The target was an AMP-binding enzyme C-terminal domain-containing protein from an unclassified Anabaena. Its site combined a stretch of β-strands, an adjacent helix and a loop near the end of the chain.

Target sequence: MQLDHHSQVLVTSLNQSFAYQEIEVAIRSSLTVDDCVVIERQTEQGKPELVAYIVPSGLFAPEQLLSHLQTILPRELMPTVFVPISTIPLTDAI

Starting 90-residue minibinder: SSYRRRAIRVYRDLILKLVKVIRPDKYEELRRRVENAKRPSEFTREALNVLSDLSDEEIERKGLNAVKMMGIDEGLAKIILRVIMRLRNQ

All structures and outcomes described here came from computation rather than experiment. In the starting model, binder Y11 and I15 (helix 1), P40 (helix 3), and I80 and V83 (helix 5) gathered around L90 in the target loop, while binder S41 hydrogen-bonded to target D92. Helix 5 also lay against the target's strands, and its R82 and R86 formed salt bridges with target E24 and D35, respectively. Each variant carried one substitution in the best design so far and was compared with that design.

## Variant 1: V83→Q

If tested, V83→Q would be expected to come out far behind the starting design. The valine in binder helix 5 had rested against target L90, whereas the glutamine variant could not be placed on the target with confidence. A longer, polar side chain probably suited this hydrophobic contact poorly, and valine was retained.

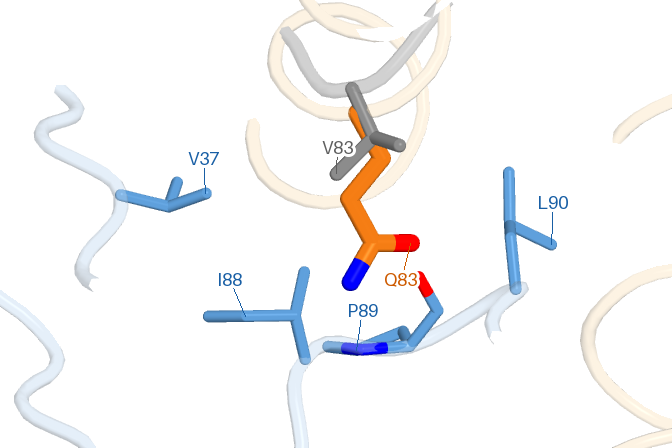
V83→Q laid onto the earlier design's pose, with the old side chain in gray, the new one in orange and target V37, I88, P89 and L90 in blue. In every panel, a dashed line is a polar contact in that particular model; a bond that most other predictions lack is treated as absent in the text.

## Variant 2: L64→K

Relative to the starting design, L64→K was predicted to bind worse. Binder L64, in helix 4, had no consistent contact with the target, yet the lysine variant gave no reliable binding arrangement. The contacts did not explain this result, and leucine stayed.

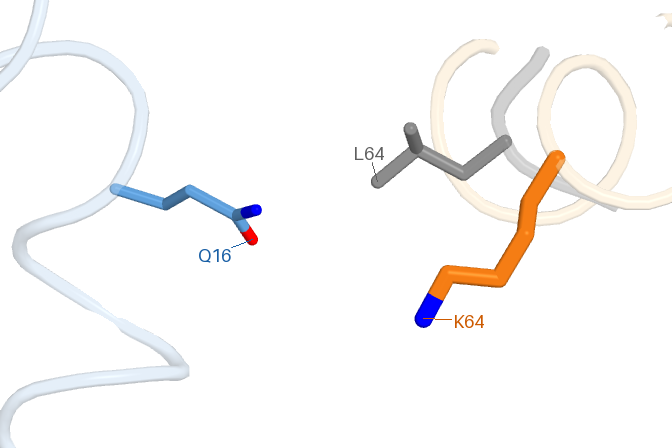
L64→K, shown with target Q16.

## Variant 3: F43→L

Computed against the starting design, F43→L was positive for binding and was carried forward. At this helix 3 position, both phenylalanine and leucine only grazed target L90. Elsewhere, binder T44 gained a contact with L90, while binder S41 lost its hydrogen bonds to target D92. The smaller side chain may have let the helix settle differently around the target leucine.

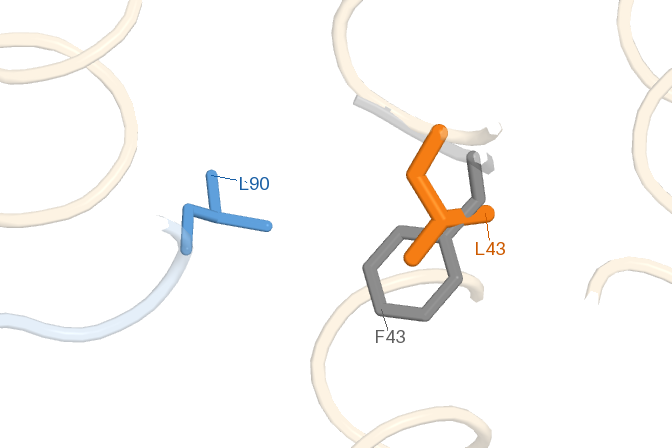
F43→L, shown with target L90.

## Variant 4: P40→N

With P40→N, the modelled interaction was severely undermined. Proline in binder helix 3 had packed against target L90, and with asparagine no dependable complex emerged. A somewhat larger, polar group may have been hard to accommodate beside the leucine. The substitution was discarded.

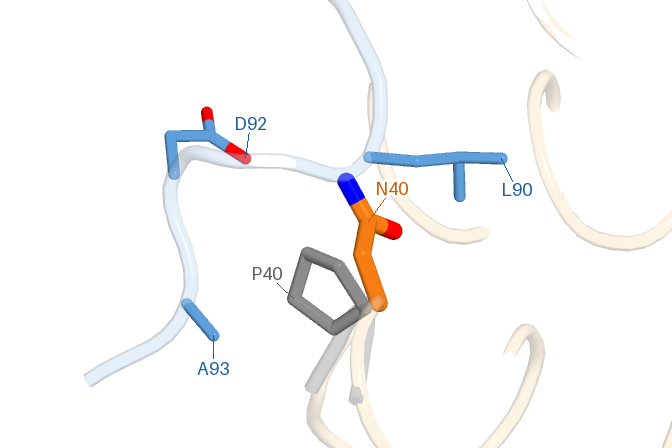
P40→N laid onto the earlier design's pose, with target L90, D92 and A93.

## Variant 5: K78→R

The interface predicted for K78→R was worse than that of the best design so far. Like the lysine it replaced in binder helix 5, arginine lay against target I39 and hydrogen-bonded to the backbone of target E40. With charge and contacts both preserved, the reason for the loss was unclear. Lysine was kept.

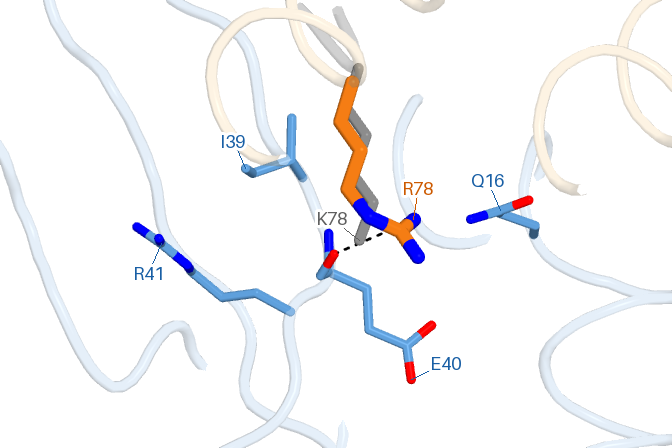
K78→R, shown with target Q16, I39, E40 and R41.

## Variant 6: Y11→H

In predicted binding, Y11→H made the binder inferior to the best design so far, and it was not adopted. Histidine in helix 1 kept the tyrosine's contacts with target P89 and L90. Binder S41 recovered its hydrogen bonds to target D92, but binder T44 lost its contact with L90. The smaller, more polar ring possibly covered the nonpolar part of the loop less well.

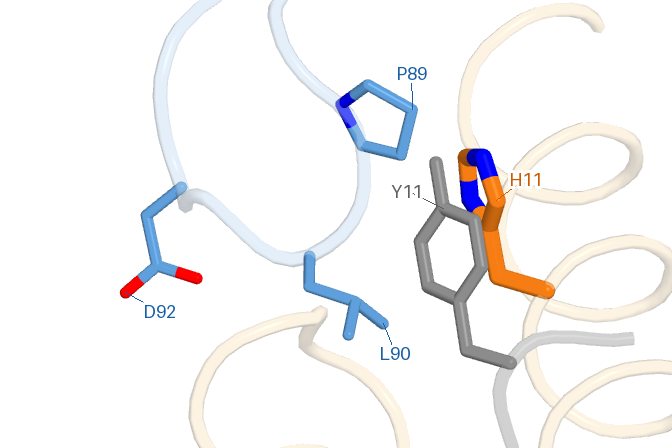
Y11→H, shown with target P89, L90 and D92.

## Variant 7: P40→M

P40→M was expected to fall far behind the best design so far. The proline's contact with target L90 gave way to a model with no well-defined binding position, so proline remained. Because methionine is nonpolar, the result suggested that hydrophobic character was not enough here and that side-chain size mattered.

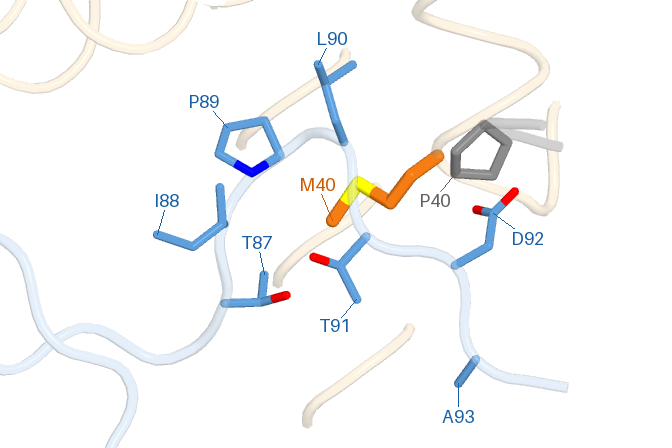
P40→M, shown with the target residues from T87 to A93.

## Variant 8: V83→R

Compared with the best design so far, V83→R was computed to be much worse and was dropped. Valine had supplied a compact nonpolar surface for target L90, whereas the arginine variant had no credible placement. As with glutamine, the likely difficulty was fitting a long side chain with a strongly hydrated end into a hydrophobic cluster.

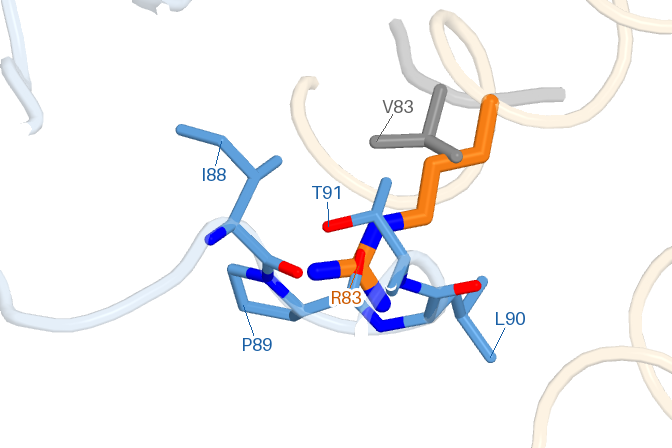
V83→R laid onto the earlier design's pose, with target I88, P89, L90 and T91.

## Variant 9: P40→K

The computed effect of P40→K on binding was strongly negative, and it was set aside. Where proline had met target L90, lysine introduced both length and charge, and the binder's position became uncertain. The acidic D92 in the same target loop apparently offered no adequate compensation.

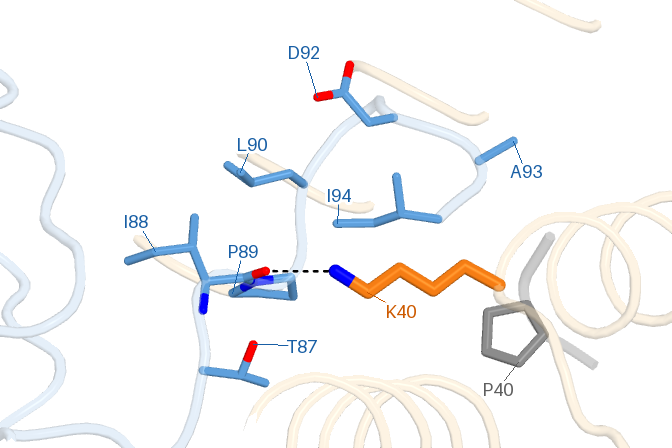
P40→K, shown with target residues including P89, L90, D92 and I94.

## Variant 10: P40→I

P40→I greatly weakened the predicted interaction. Isoleucine often packs well against leucine, but replacing the proline beside target L90 left no trustworthy model of the complex. Its branched bulk probably exceeded the room available between binder helix 3 and the target loop. Proline was again retained.

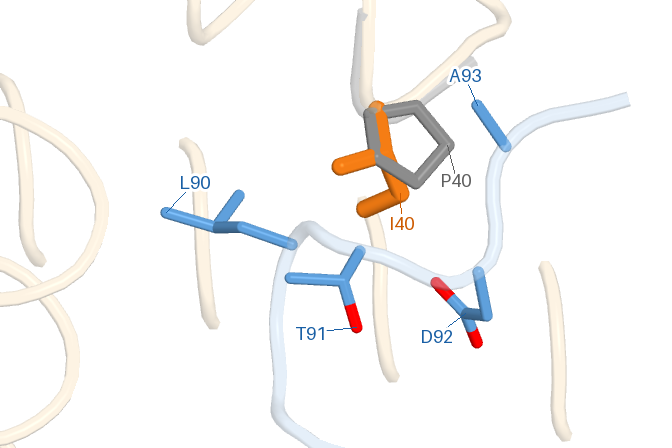
P40→I laid onto the earlier design's pose, with target L90, T91, D92 and A93.

## Variant 11: S41→L

The modelled interface for S41→L was poorer than that of the best design so far. In that design, S41 in binder helix 3 had no persistent target contact. Leucine reached target I85, S86 and T87, but with the binder sitting differently on the target. The added nonpolar surface may have encouraged an alternative, less favorable arrangement, and serine was kept.

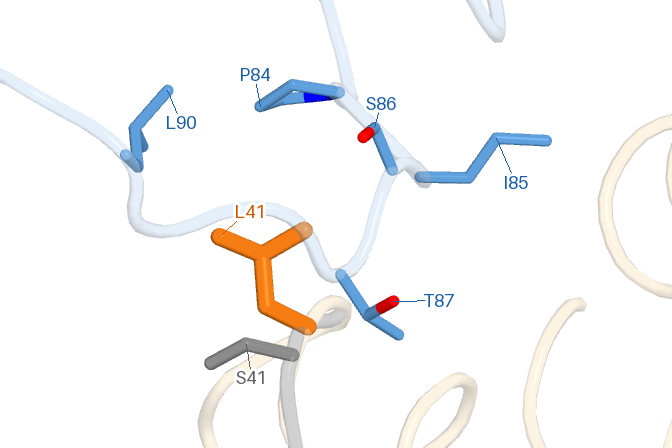
S41→L with the old binder laid onto the new pose, showing target P84, I85, S86, T87 and L90.

## Variant 12: T44→A

T44→A was predicted to make the binder superior to the best design so far, and it joined F43→L. Alanine in helix 3 preserved the threonine's contact with target L90. Binder S41 regained its hydrogen bonds to target D92, and binder D56 formed one with target S17. Trimming a branched, hydroxyl-bearing side chain to a methyl group plausibly allowed the L90 packing and the D92 bonds to coexist.

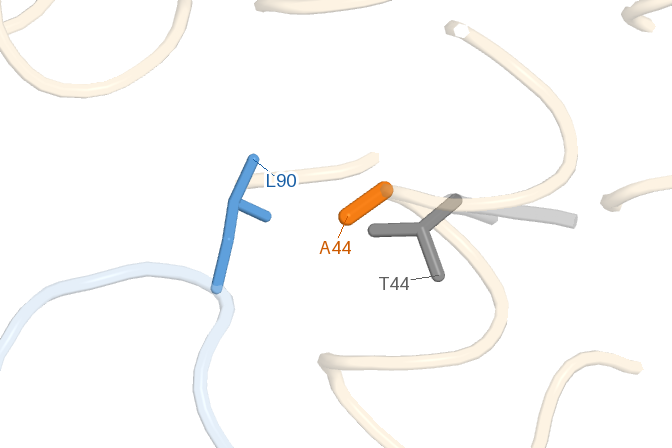
T44→A, shown with target L90.

## Variant 13: S41→K

In a test, S41→K would be expected to trail the best design so far by a wide margin. Binder S41 now held target D92 through backbone and side-chain hydrogen bonds, whereas the lysine variant found no convincing placement and was discarded. Although lysine can pair with aspartate, it was probably too long to reproduce the serine's close approach.

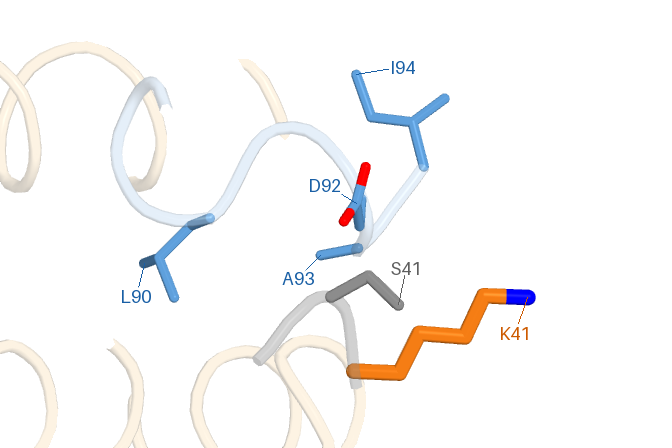
S41→K, shown with target L90, D92, A93 and I94.

## Variant 14: R86→I

Against the best design so far, R86→I was predicted to bind far worse. The arginine in binder helix 5 had formed a salt bridge with target D35 and a hydrogen bond to the backbone of target C36, despite lying near the positively charged target R28. Isoleucine can make neither bond, and no reliable complex was obtained. Those bonds seemingly outweighed any repulsion, and arginine stayed.

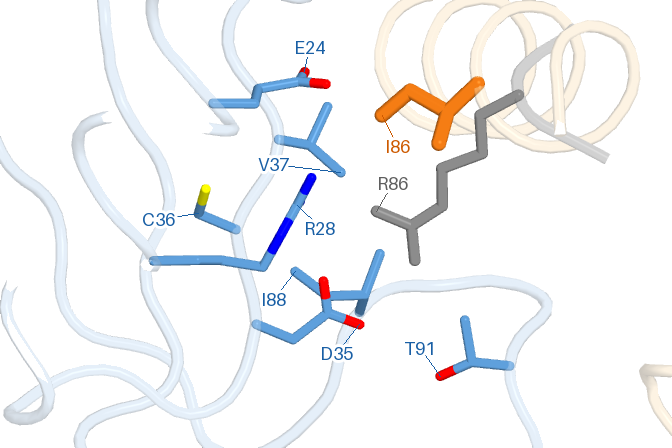
R86→I laid onto the earlier design's pose, with target residues including E24, R28, D35 and C36.

## Variant 15: Y3→E

The computed effect of Y3→E on binding was positive, and it was added to F43→L/T44→A. Neither residue at this helix 1 position made a lasting target contact. Binder E60 replaced binder D56 as the hydrogen-bond partner of target S17, while binder L43 lost contact with target L90 and binder R82 lost a hydrogen bond to the backbone of target V38. These mixed, indirect changes did not account for the gain.

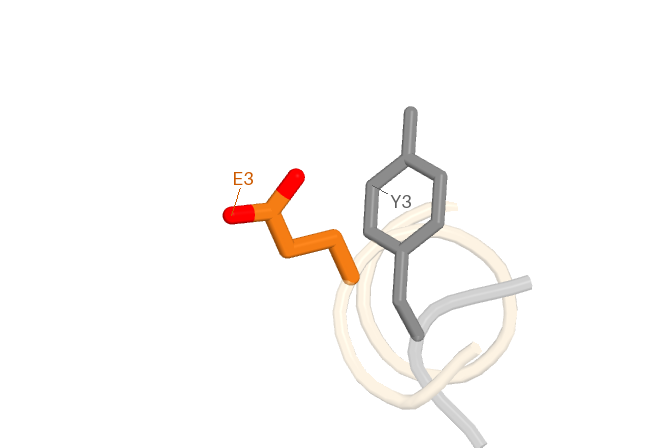
Y3→E, with no target residue close enough to be drawn.

## Variant 16: G75→D

With G75→D, the modelled interaction was reinforced, and the substitution was carried forward. Glycine in binder helix 5 had only brushed target I39. Aspartate packed against target I39 and Y53, formed a salt bridge with target R41 and hydrogen-bonded to Y53. Binder R82 also recovered its bond to the target V38 backbone. The gain probably came from placing a short acidic side chain within reach of both a positive charge and a hydroxyl donor.

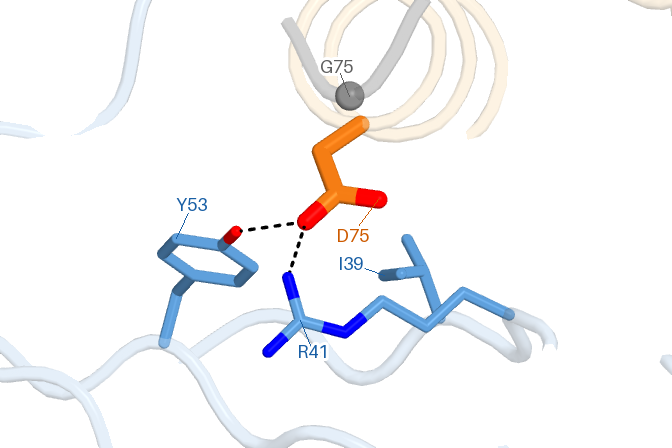
G75→D, shown with target I39, R41 and Y53.

## Variant 17: I79→W

The interface computed for I79→W was much worse than that of the best design so far. Isoleucine in binder helix 5 had nestled among target V37, Y53 and P89, where the strands met the loop. The tryptophan variant could not be positioned reliably, probably because the indole was too large for this junction. Isoleucine was retained.

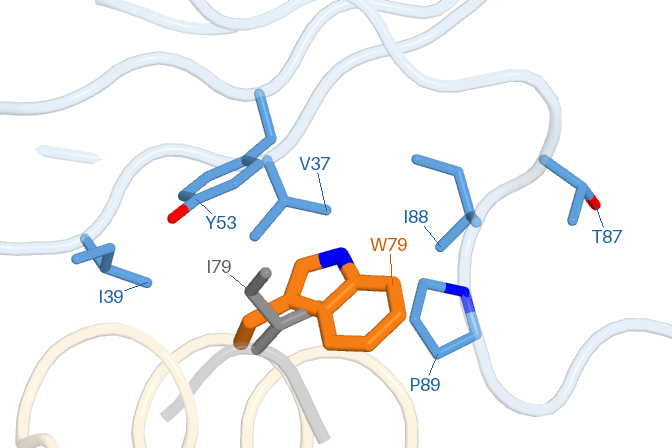
I79→W laid onto the earlier design's pose, with target residues including V37, I39, Y53 and P89.

## Variant 18: P40→A

In predicted binding, P40→A left the binder about on par with the best design so far, which it did not replace. Proline had contacted target L90 and T91. Alanine kept only the L90 contact, and binder E60 lost its hydrogen bond to target S17. Set beside the results for asparagine, methionine, lysine and isoleucine, this suggested that position 40 needed a compact residue more than the proline ring itself.

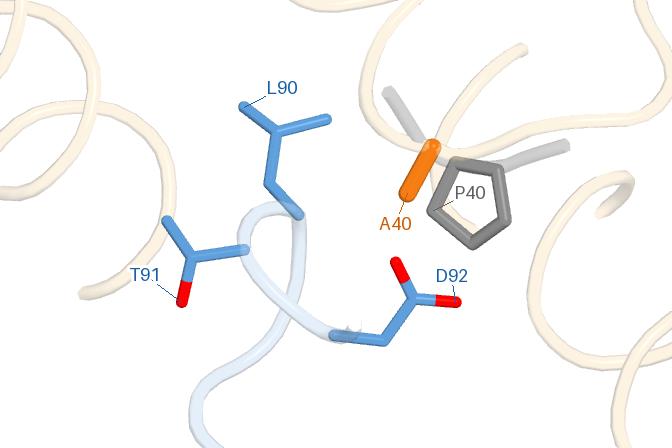
P40→A, shown with target L90, T91 and D92.

## Final design and target preferences

The best design overall was Y3→E/F43→L/T44→A/G75→D. It was predicted to bind far better than the starting design, and its interface was modelled with confidence.

Final sequence: SSERRRAIRVYRDLILKLVKVIRPDKYEELRRRVENAKRPSELAREALNVLSDLSDEEIERKGLNAVKMMGIDEDLAKIILRVIMRLRNQ

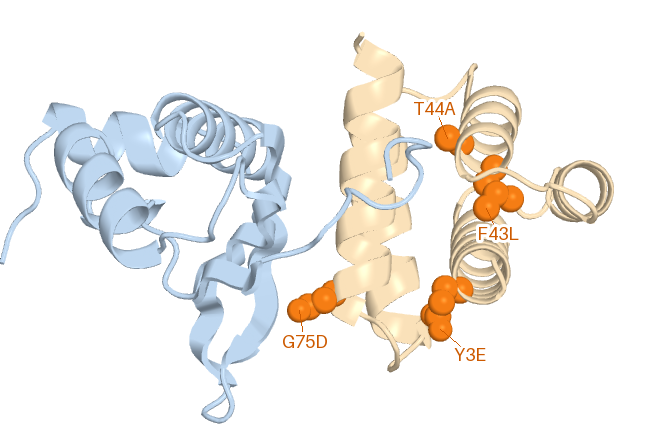
The whole final complex, with the target in pale blue, the binder in pale orange and the side chains that differ from the start as orange spheres.

The predictions favored a closely fitted, largely nonpolar pocket for target L90, formed by binder Y11, I15, P40, L43, A44, I80 and V83. Modest size was preferred along helix 3, with proline or alanine at 40, leucine over phenylalanine at 43 and alanine over threonine at 44. Tyrosine did better than histidine at 11, and valine far better than glutamine or arginine at 83. Beside the pocket, target D92 formed a salt bridge with binder R39 and hydrogen bonds with binder S41, where the small serine was preferred to leucine or lysine.

Along helix 5, the predictions favored a medium-sized aliphatic residue flanked by charged ones. Binder I79 fitted among target V37, Y53 and P89, an aspartate at 75 engaged target R41 and Y53, and a lysine at 78 reached the target E40 backbone. Binder R82 and R86 paired with the acidic patch of target E24 and D35 while also bonding to the strand backbone.

The changes to avoid, on these predictions, were added bulk at binder positions 40, 41 and 79, long polar side chains at 83, and a nonpolar replacement for R86. The models also preferred glutamate to tyrosine at 3, leucine to lysine at 64 and lysine to arginine at 78, for reasons the contacts did not reveal.